# Mutating a nanobody against a putative Bacillaceae quinol monooxygenase

This site posed a mixed chemical problem. Nonpolar side chains from helices and strands lay beside acidic and basic ones, so a binder had to cover greasy surface without stranding a charge. The target was a putative quinol monooxygenase from Bacillaceae, possibly just one domain of it, and the binder was a nanobody. All structures and binding effects here were computed, and none was measured.

Target: MKYGLYGKLVAAEGKRTQLAEIMTNVASFMNEVEGCELYIVNQTDEEPDAICVFEVWKDAEAHQSSLSLETTRNLIAQAKPILEDVQRIHTLETVAGKGIN

Starting nanobody: EVQLVESGGGVVQPGGSLRLSCAASGSISGLLKSAWYRQAPGKQRELVALIRYSGSIKSADSVKGRFTISRVNAKDTVYLQMNSLRPEDTALYYCYMQDAPFFDPEPYWGQGTLVTVSS

The two are predicted to dock like this:
């Protein structure tokens, strides 16, 4: 089974647009990360400070290994000054999906 | 493995003061935030105060002006100075630290230290 995640990043008030720009760079970097199969960054009017991220990984080990990459550490460092909270809403067993293979 | 150890709880009269401390037993590479929560019997755990990576602080309205959160940057240690204590501050106080190495939270909780405010 593939390893799925649904997470939420909460920006400081008025900073969601800035966070979304950083997360756009994160998503672009994921094209170079082996084992990352899907990385989708979303925002919603229902939660004006939130960025929601859907992820699919080959397995949990691939996801865990990505946490130690130098580039990933650099990207979180850019976001930390404007982050209010980071939440893992669900850890998922990905059963099927269009756009993942 | 990181474990959080609280200390400084005890019994105190109304109007008194206590200082809680929390130390991490392991190394945390980059904290996003540190906080104190409390839970009175039969109630849900609630935030008391937090301090973010930026140094910005948030406190519950019920403790503003009375409680101060602080940290020691050279150590993984966070404090809660509690002044002008009231009986309604009686609770089990928990230390919380959140690392987020890459947009994925790693929460750590202490075991709690009891604060009792009674005459």

Numbering is sequential along each chain. Every mutation was made in the binder, on the best design so far (the baseline), and the residues it touched belong to the target.

## Y53->T and P101->I

Y53 in CDR2 lay against target K80, while P101 in CDR3 grazed L67 and I76. With both mutations, the binder was predicted to hold the target about as firmly, so neither was kept. T53 touched K80 and P81, and I101 met L67. Binder D99 gained a salt bridge to K80, but binder Q98 lost its hydrogen bond to the V86 backbone, so gains and losses may have cancelled.

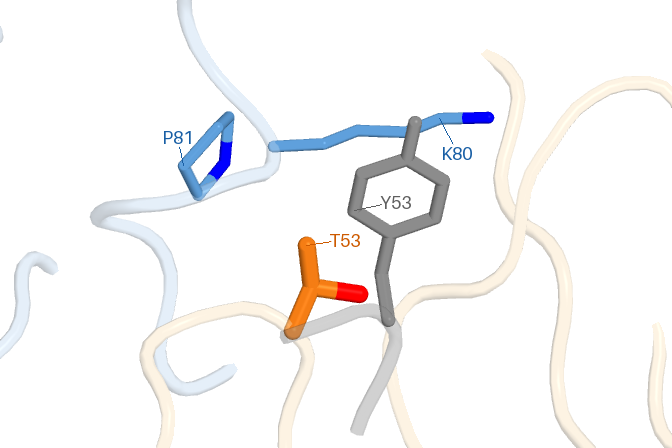
Y53->T beside target K80 and P81, with the old side chain gray, the new one orange and target residues blue. Dashes in these pictures mark polar contacts in a single prediction; the text follows the consensus of the predictions, so the two can differ.

## R52->G and P105->F

R52 in CDR2 formed a salt bridge with target E84, and P105 in CDR3 covered the strand residues V86, Q87 and R88. The pair was predicted to reduce affinity and was dropped. The mutant could not be placed reliably on the target. Glycine removed a charge pair and phenylalanine added bulk, and either could have been responsible.

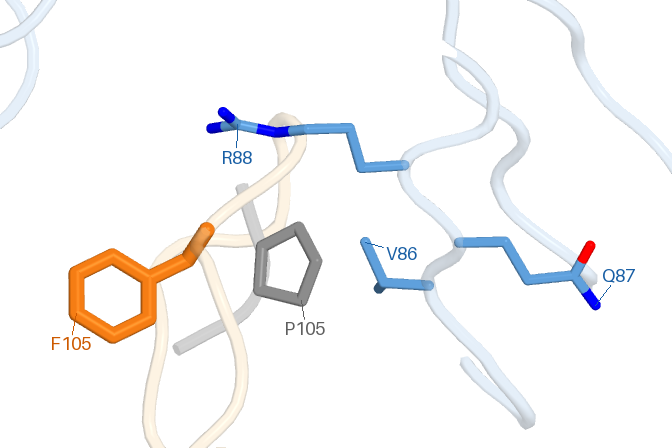
P105->F with target V86, Q87 and R88.

## L31->E, L32->V, Q98->Y and F103->I

In CDR1, L31 brushed target K80, and L32 rested on L83, D85 and V86. In CDR3, Q98 hydrogen-bonded to the V86 backbone, and F103 sat among L9, M23, I76, A79 and L83. This mutant underperformed the baseline in the prediction. No trustworthy pose emerged. Shrinking both L32 and F103 may have loosened the nonpolar fit, but no mutation was isolated.

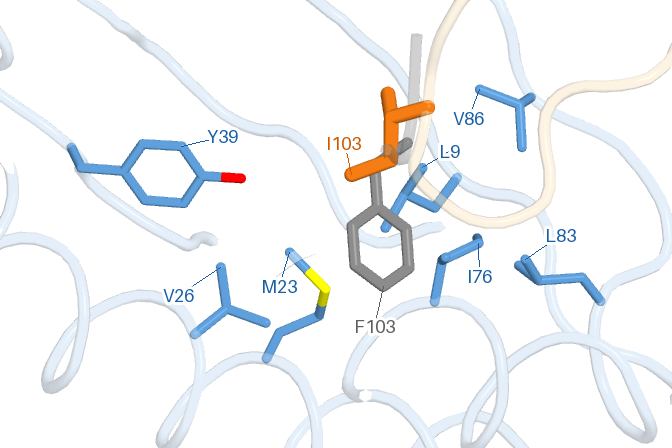
F103->I laid onto the earlier design's pose, near target L9, M23, I76 and L83.

## L32->Q and F103->M

L32 covered target L83, D85 and V86, and F103 occupied the nonpolar patch around L9 and M23. Following these mutations, the binder was expected to bind more weakly. Its placement was uncertain. Glutamine would put a polar amide against greasy strand residues, a plausible cost, though the flexible methionine may also have contributed.

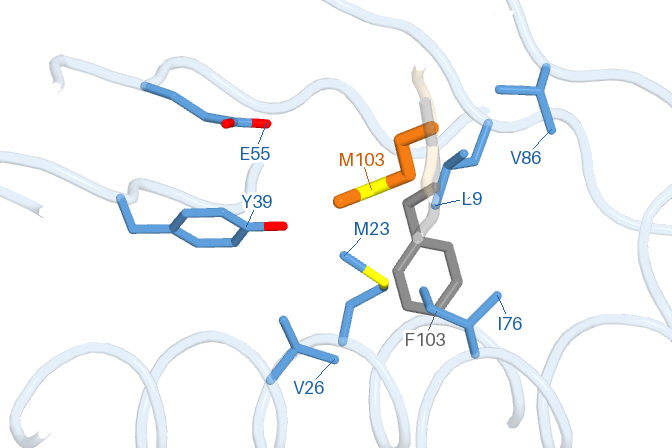
F103->M among target L9, M23, V26 and I76.

## F103->L

Here only F103, the ring against target L9, M23, I76, A79 and L83, was changed. Leucine made essentially no difference to predicted binding and was not adopted. L103 kept L9, M23 and I76 and reached V86. In this pose, the patch apparently did not require an aromatic ring.

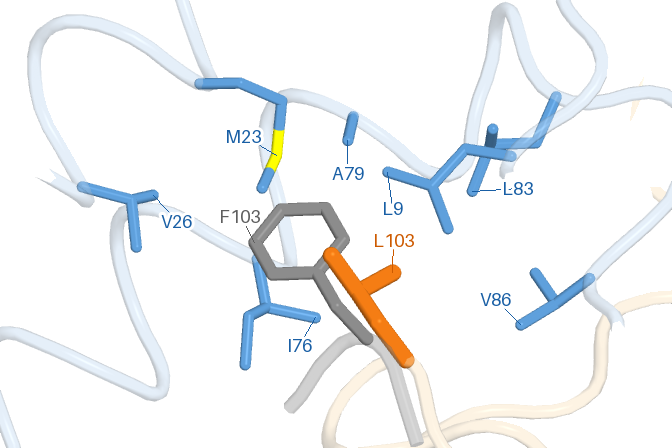
F103->L with target L9, M23, I76 and V86.

## L32->S, S54->V, A100->Y and F103->M

L32 and A100 both touched target V86, S54 in CDR2 skimmed P81, and F103 filled the patch by L9. With these mutations, the modelled binder held the target less firmly. It had no dependable pose. Serine gave up nonpolar surface and tyrosine demanded much more room than alanine, but their effects could not be separated from the rest.

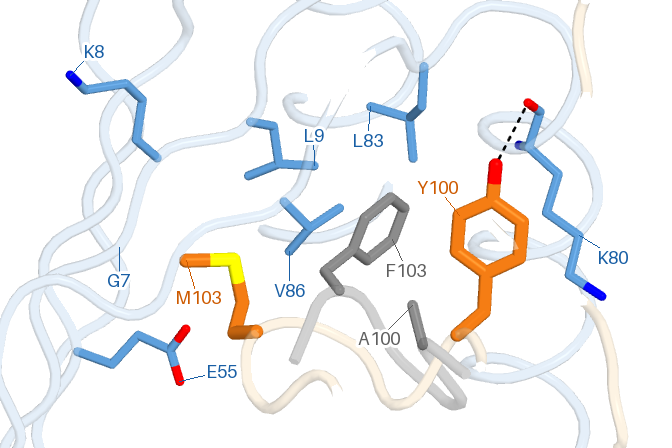
F103->M and A100->Y near target L9, K80, L83 and V86.

## P101->I and P105->I

P101 made only glancing contact with target L67 and I76, while P105 lay along V86, Q87 and R88. Replacing both prolines was predicted to enhance affinity greatly, and this mutant became the baseline.

The pose shifted. I101 settled against L67 and I76, and I105 against V86 and Q87. Binder F103 now lay across the strands, touching L5, G7, K8, L9 and V53, with a backbone hydrogen bond to R88. Binder S29 gained hydrogen bonds to R73 and K80, while Q98 lost its bond to V86. Removing the prolines probably let CDR3 adopt a better-fitting shape. P101->I had been neutral alongside Y53->T, but neither isoleucine was tested alone.

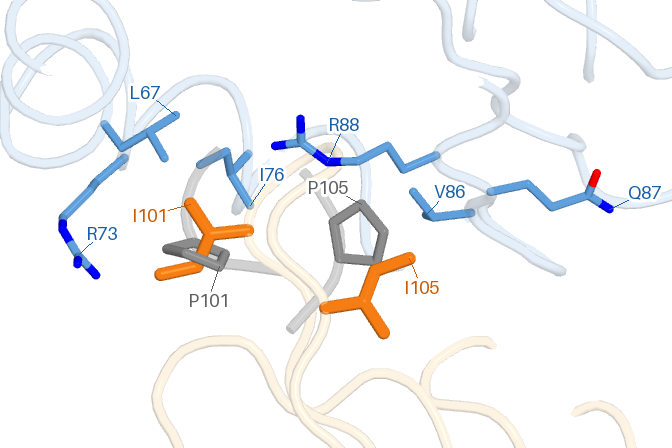
P101->I and P105->I with target L67, I76, V86 and Q87.

## K33->R and R52->I

K33 in CDR1 formed a salt bridge with target D85. R52 formed one with E84 and also hydrogen-bonded to its backbone. With both mutations in place, the binder fell far below the baseline in predicted binding. No reliable complex was obtained. Losing a positive charge beside these acids may have hurt in this background, although there were no contacts to confirm it.

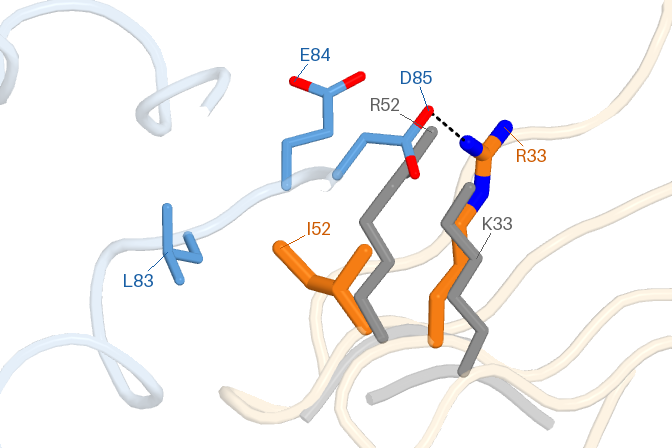
K33->R and R52->I beside target L83, E84 and D85.

## F103->L in the shifted pose

F103 now spanned the target's strands, from L5, G7, K8, L9 and V53 across to V86, Q87 and R88. Following the change to leucine, the binder was computed to bind more weakly, so phenylalanine stayed. L103 retained only G7 and K8. The same mutation had been neutral before the shift, which suggests that a flat ring covered this broader surface better.

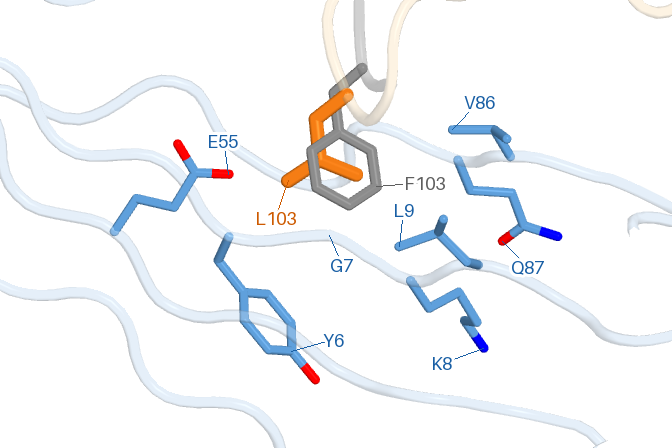
F103->L near target G7, K8, L9 and V86.

## P107->E

P107 in CDR3 had no lasting contact with the target. Glutamate made the binder bind better in the prediction, and it was carried forward. E107 made no steady contact either, so local contacts did not explain the gain. Elsewhere in the binder, D99 gained a salt bridge to target K80, the G30 backbone bonded to K80 as S29 lost its bonds, and F102 reached L75. An indirect effect on loop shape seemed possible.

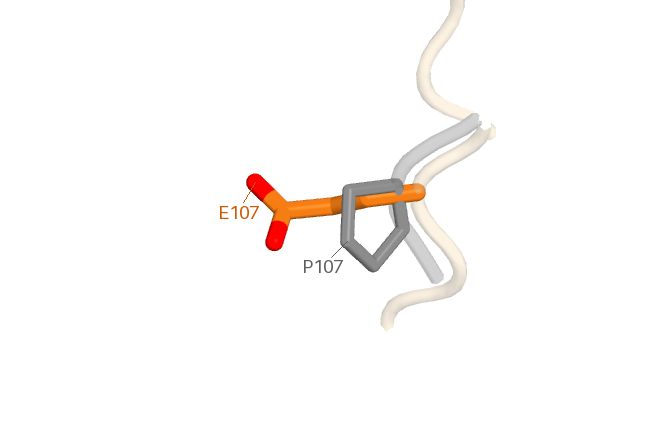
P107->E, with no target residue close enough to be drawn.

## I101->V and F103->D

I101 touched target L67, and F103 covered the strand surface around L5, G7 and V53. With these mutations, the binder was predicted to hold the target far less firmly. V101 kept L67. D103 hydrogen-bonded to H63 and kept the backbone bond to R88, but it lost the nonpolar contacts and sat near the like-charged E55. That made aspartate the likelier culprit.

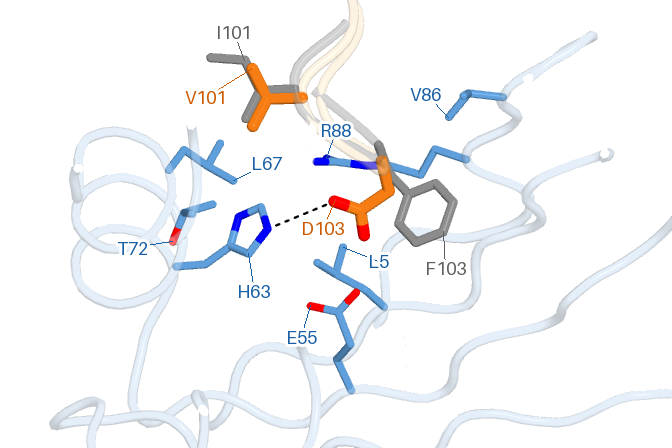
F103->D and I101->V with target L5, E55, H63, L67 and R88.

## K33->Y, D99->Q, F102->N and F103->Y

K33 and D99 formed salt bridges with target D85 and K80, respectively. F102 nestled among the helix residues M23, V26, T72, L75 and I76, and F103 lay on the strands. The set was predicted to reduce affinity severely. The model found no convincing pose. Removing both charge pairs while making the CDR3 tip more polar offered several possible causes.

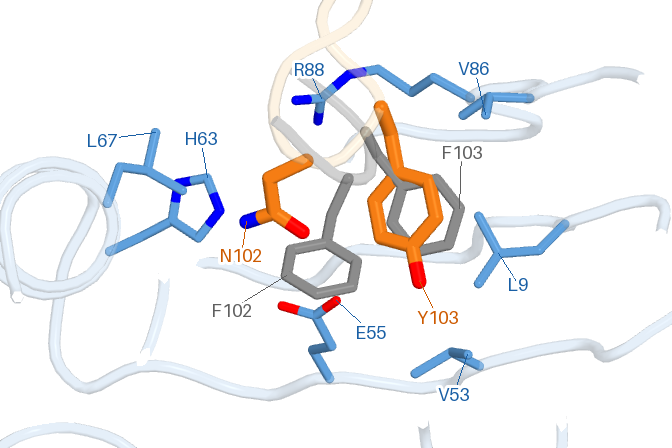
F103->Y and F102->N near target L9, V53, E55 and L67.

## K33->N, Y53->E, I101->D and I105->F

K33 paired with target D85, Y53 covered K80 and P81, I101 touched L67, and I105 lay on V86 and Q87. This mutant was predicted to underperform the baseline by a wide margin. N33 lost steady contact, E53 stayed by K80 and P81, and F105 kept only V86. D101 left L67 for I76 and a salt bridge with K80, while binder F102 lost T72 and L75. The new charge pair apparently could not offset the losses.

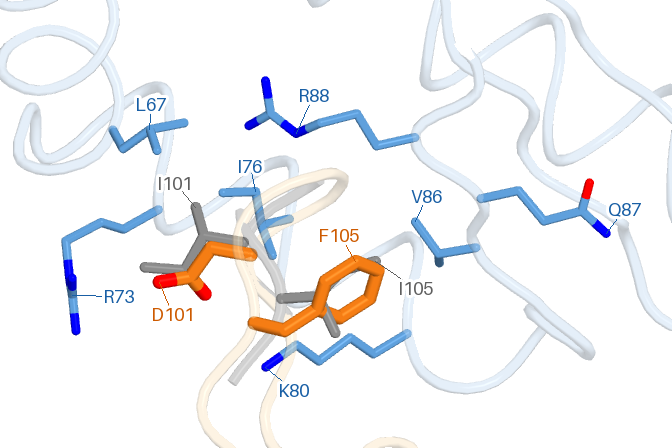
I101->D and I105->F with target L67, I76, K80 and V86.

## A100->W

A100 only lightly touched target I76, K80 and V86. Following this single mutation, the binder was expected to bind much more weakly. W100 did make contact with I76, L83 and V86, but binder G30 and D99 both lost their links to K80, and F102 lost L75. The large ring probably pushed its neighbours out of position, costing more than it added.

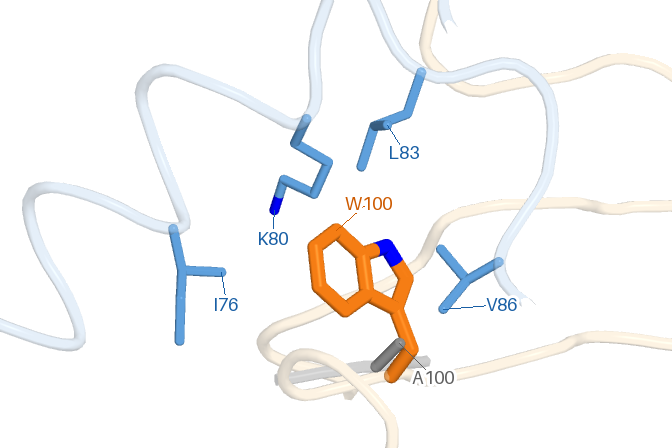
A100->W among target I76, K80, L83 and V86.

## L32->F, S54->F, D99->Y and F103->E

L32 rested on target L83 and V86, S54 touched P81, D99 paired with K80, and F103 covered the strands. Together the mutations made predicted binding far worse. The pose was unresolved. Like aspartate before it, glutamate at 103 could have repelled target E55, but the added rings and the lost salt bridge were suspects too.

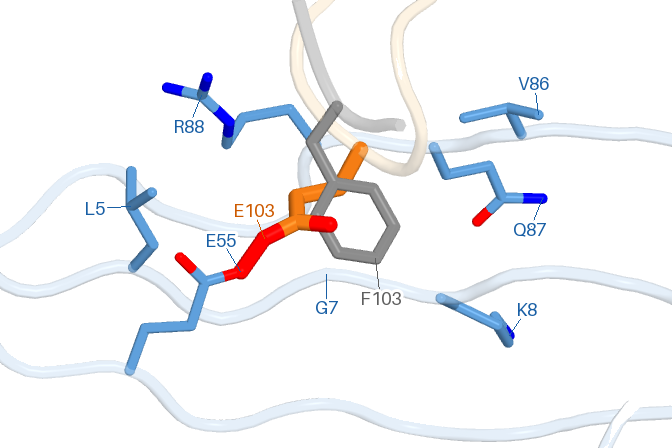
F103->E near target L5, G7, E55 and R88.

## K33->R and F103->L

K33 supplied the salt bridge to target D85, and F103 the broad strand contact. With this pair, the modelled binder held the target less firmly. R33 preserved the salt bridge. L103 kept the backbone bond to R88 but otherwise touched only G7. The result resembled F103->L alone in this pose, so reduced coverage was the simplest explanation.

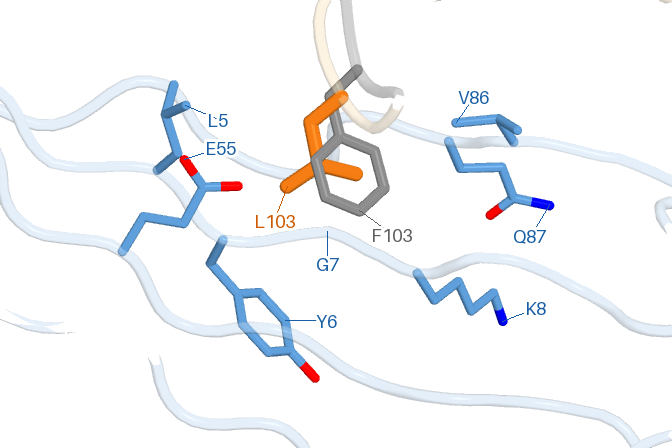
F103->L with target L5, G7, K8 and V86.

## F102->N and I105->W

F102 sat in the target's helical pocket by M23, V26 and I76, while I105 lay along V86 and Q87. The pair was computed to be strongly affinity-reducing. The pose moved, and N102 hydrogen-bonded to T72 and the backbones of L67 and R73. W105 covered V86, Q87 and R88, and binder F103 moved toward M23 and V26. Binder G30 and D99 lost K80. The new polar bonds seemed a poor trade for the original fit, though tryptophan may have shared the blame.

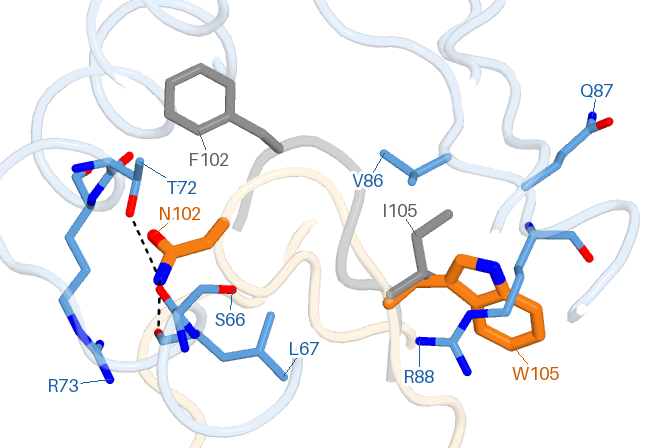
F102->N and I105->W, with the old binder laid onto the new pose, near target L67, T72, R73 and V86.

## S56->R, I101->L, F103->L and I105->M

S56 in CDR2 hydrogen-bonded to target E84. I101 touched L67, F103 the strands, and I105 V86 and Q87. With these mutations in place, the binder trailed the baseline badly in predicted binding. R56 formed a salt bridge with E84, and L101 reached L67, R73 and I76. However, L103 covered only G7 and K8, and M105 scarcely met V86. Thinner contact with the strands may have outweighed the gains.

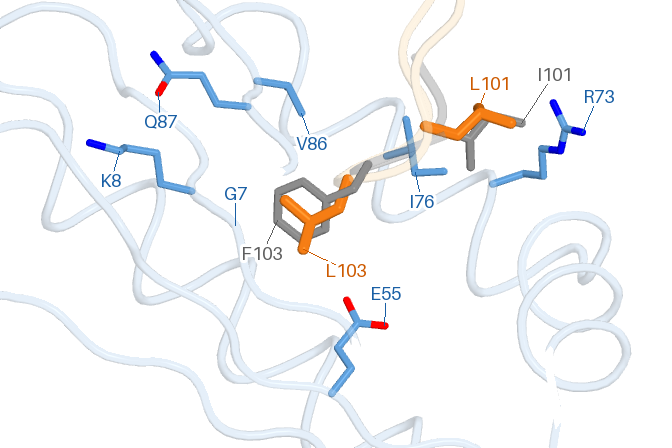
F103->L and I101->L with target G7, K8, R73 and I76.

## K33->R, R52->I, Q98->K and F103->L

K33 paired with target D85 and R52 with E84. Q98 had no steady contact, and F103 spanned the strands. Following these mutations, the binder was predicted to bind more strongly, and it became the baseline.

K98 formed a salt bridge with D85 and a hydrogen bond to the V86 backbone. R33 kept the D85 bridge and bonded to the E84 backbone, as R52 had done. I52 lay against E84, and L103 against L5 and G7. K33->R had lost ground when paired with either R52->I or F103->L, so Q98->K was the distinctive addition. It may have restored positive charge at the acidic edge, but it was never tested alone, and only the combination can be credited.

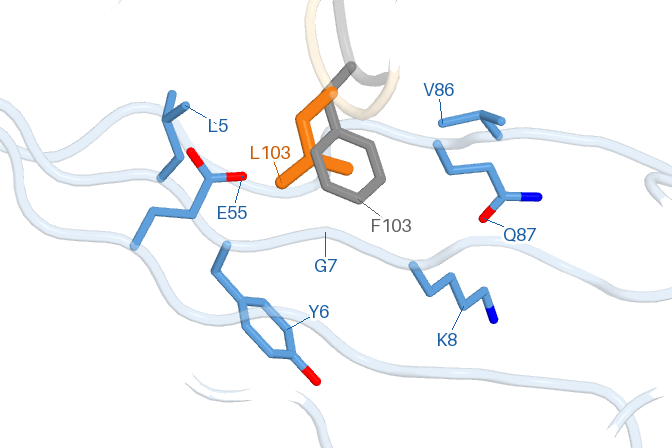
F103->L near target L5, G7, K8 and V86.

## What this target wants from a binder

That last mutant was the best overall, combining K33->R, R52->I, Q98->K, P101->I, F103->L, P105->I and P107->E. Its modelled interface was confident, and its predicted binding was far better than the starting nanobody's.

Final nanobody: EVQLVESGGGVVQPGGSLRLSCAASGSISGLLRSAWYRQAPGKQRELVALIIYSGSIKSADSVKGRFTISRVNAKDTVYLQMNSLRPEDTALYYCYMKDAIFLDIEEYWGQGTLVTVSS

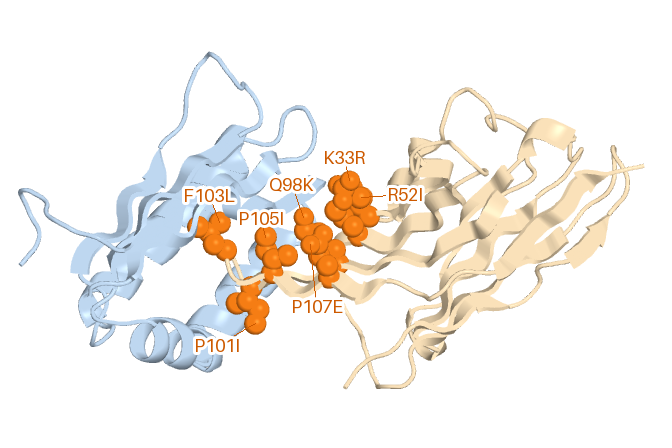
The final complex, with the target pale blue, the binder pale orange and side chains that differ from the start as orange spheres.

The predictions favored a nonpolar CDR3 tip. Binder F102 filled the pocket of target L9, M23, V26, T72, L75 and I76, while isoleucines at 101 and 105 covered L67 and the V86 to R88 strand. Position 103 suited a hydrophobic side chain, with phenylalanine or leucine depending on the pose and accompanying mutations. Binder L32 covered target L83 and V86.

Around that core, they favored complementary charges: binder R33 and K98 against target D85, and binder D99 with the G30 backbone against target K80. Glutamate at 107 was preferred to proline without steadily touching the target.

They disfavored bulk at 100, where tryptophan alone was very costly. Acids at 103 near target E55, asparagine at 102, replacements for L32 and aromatic rings at 105 appeared only in mutants predicted to bind worse, though always alongside other mutations.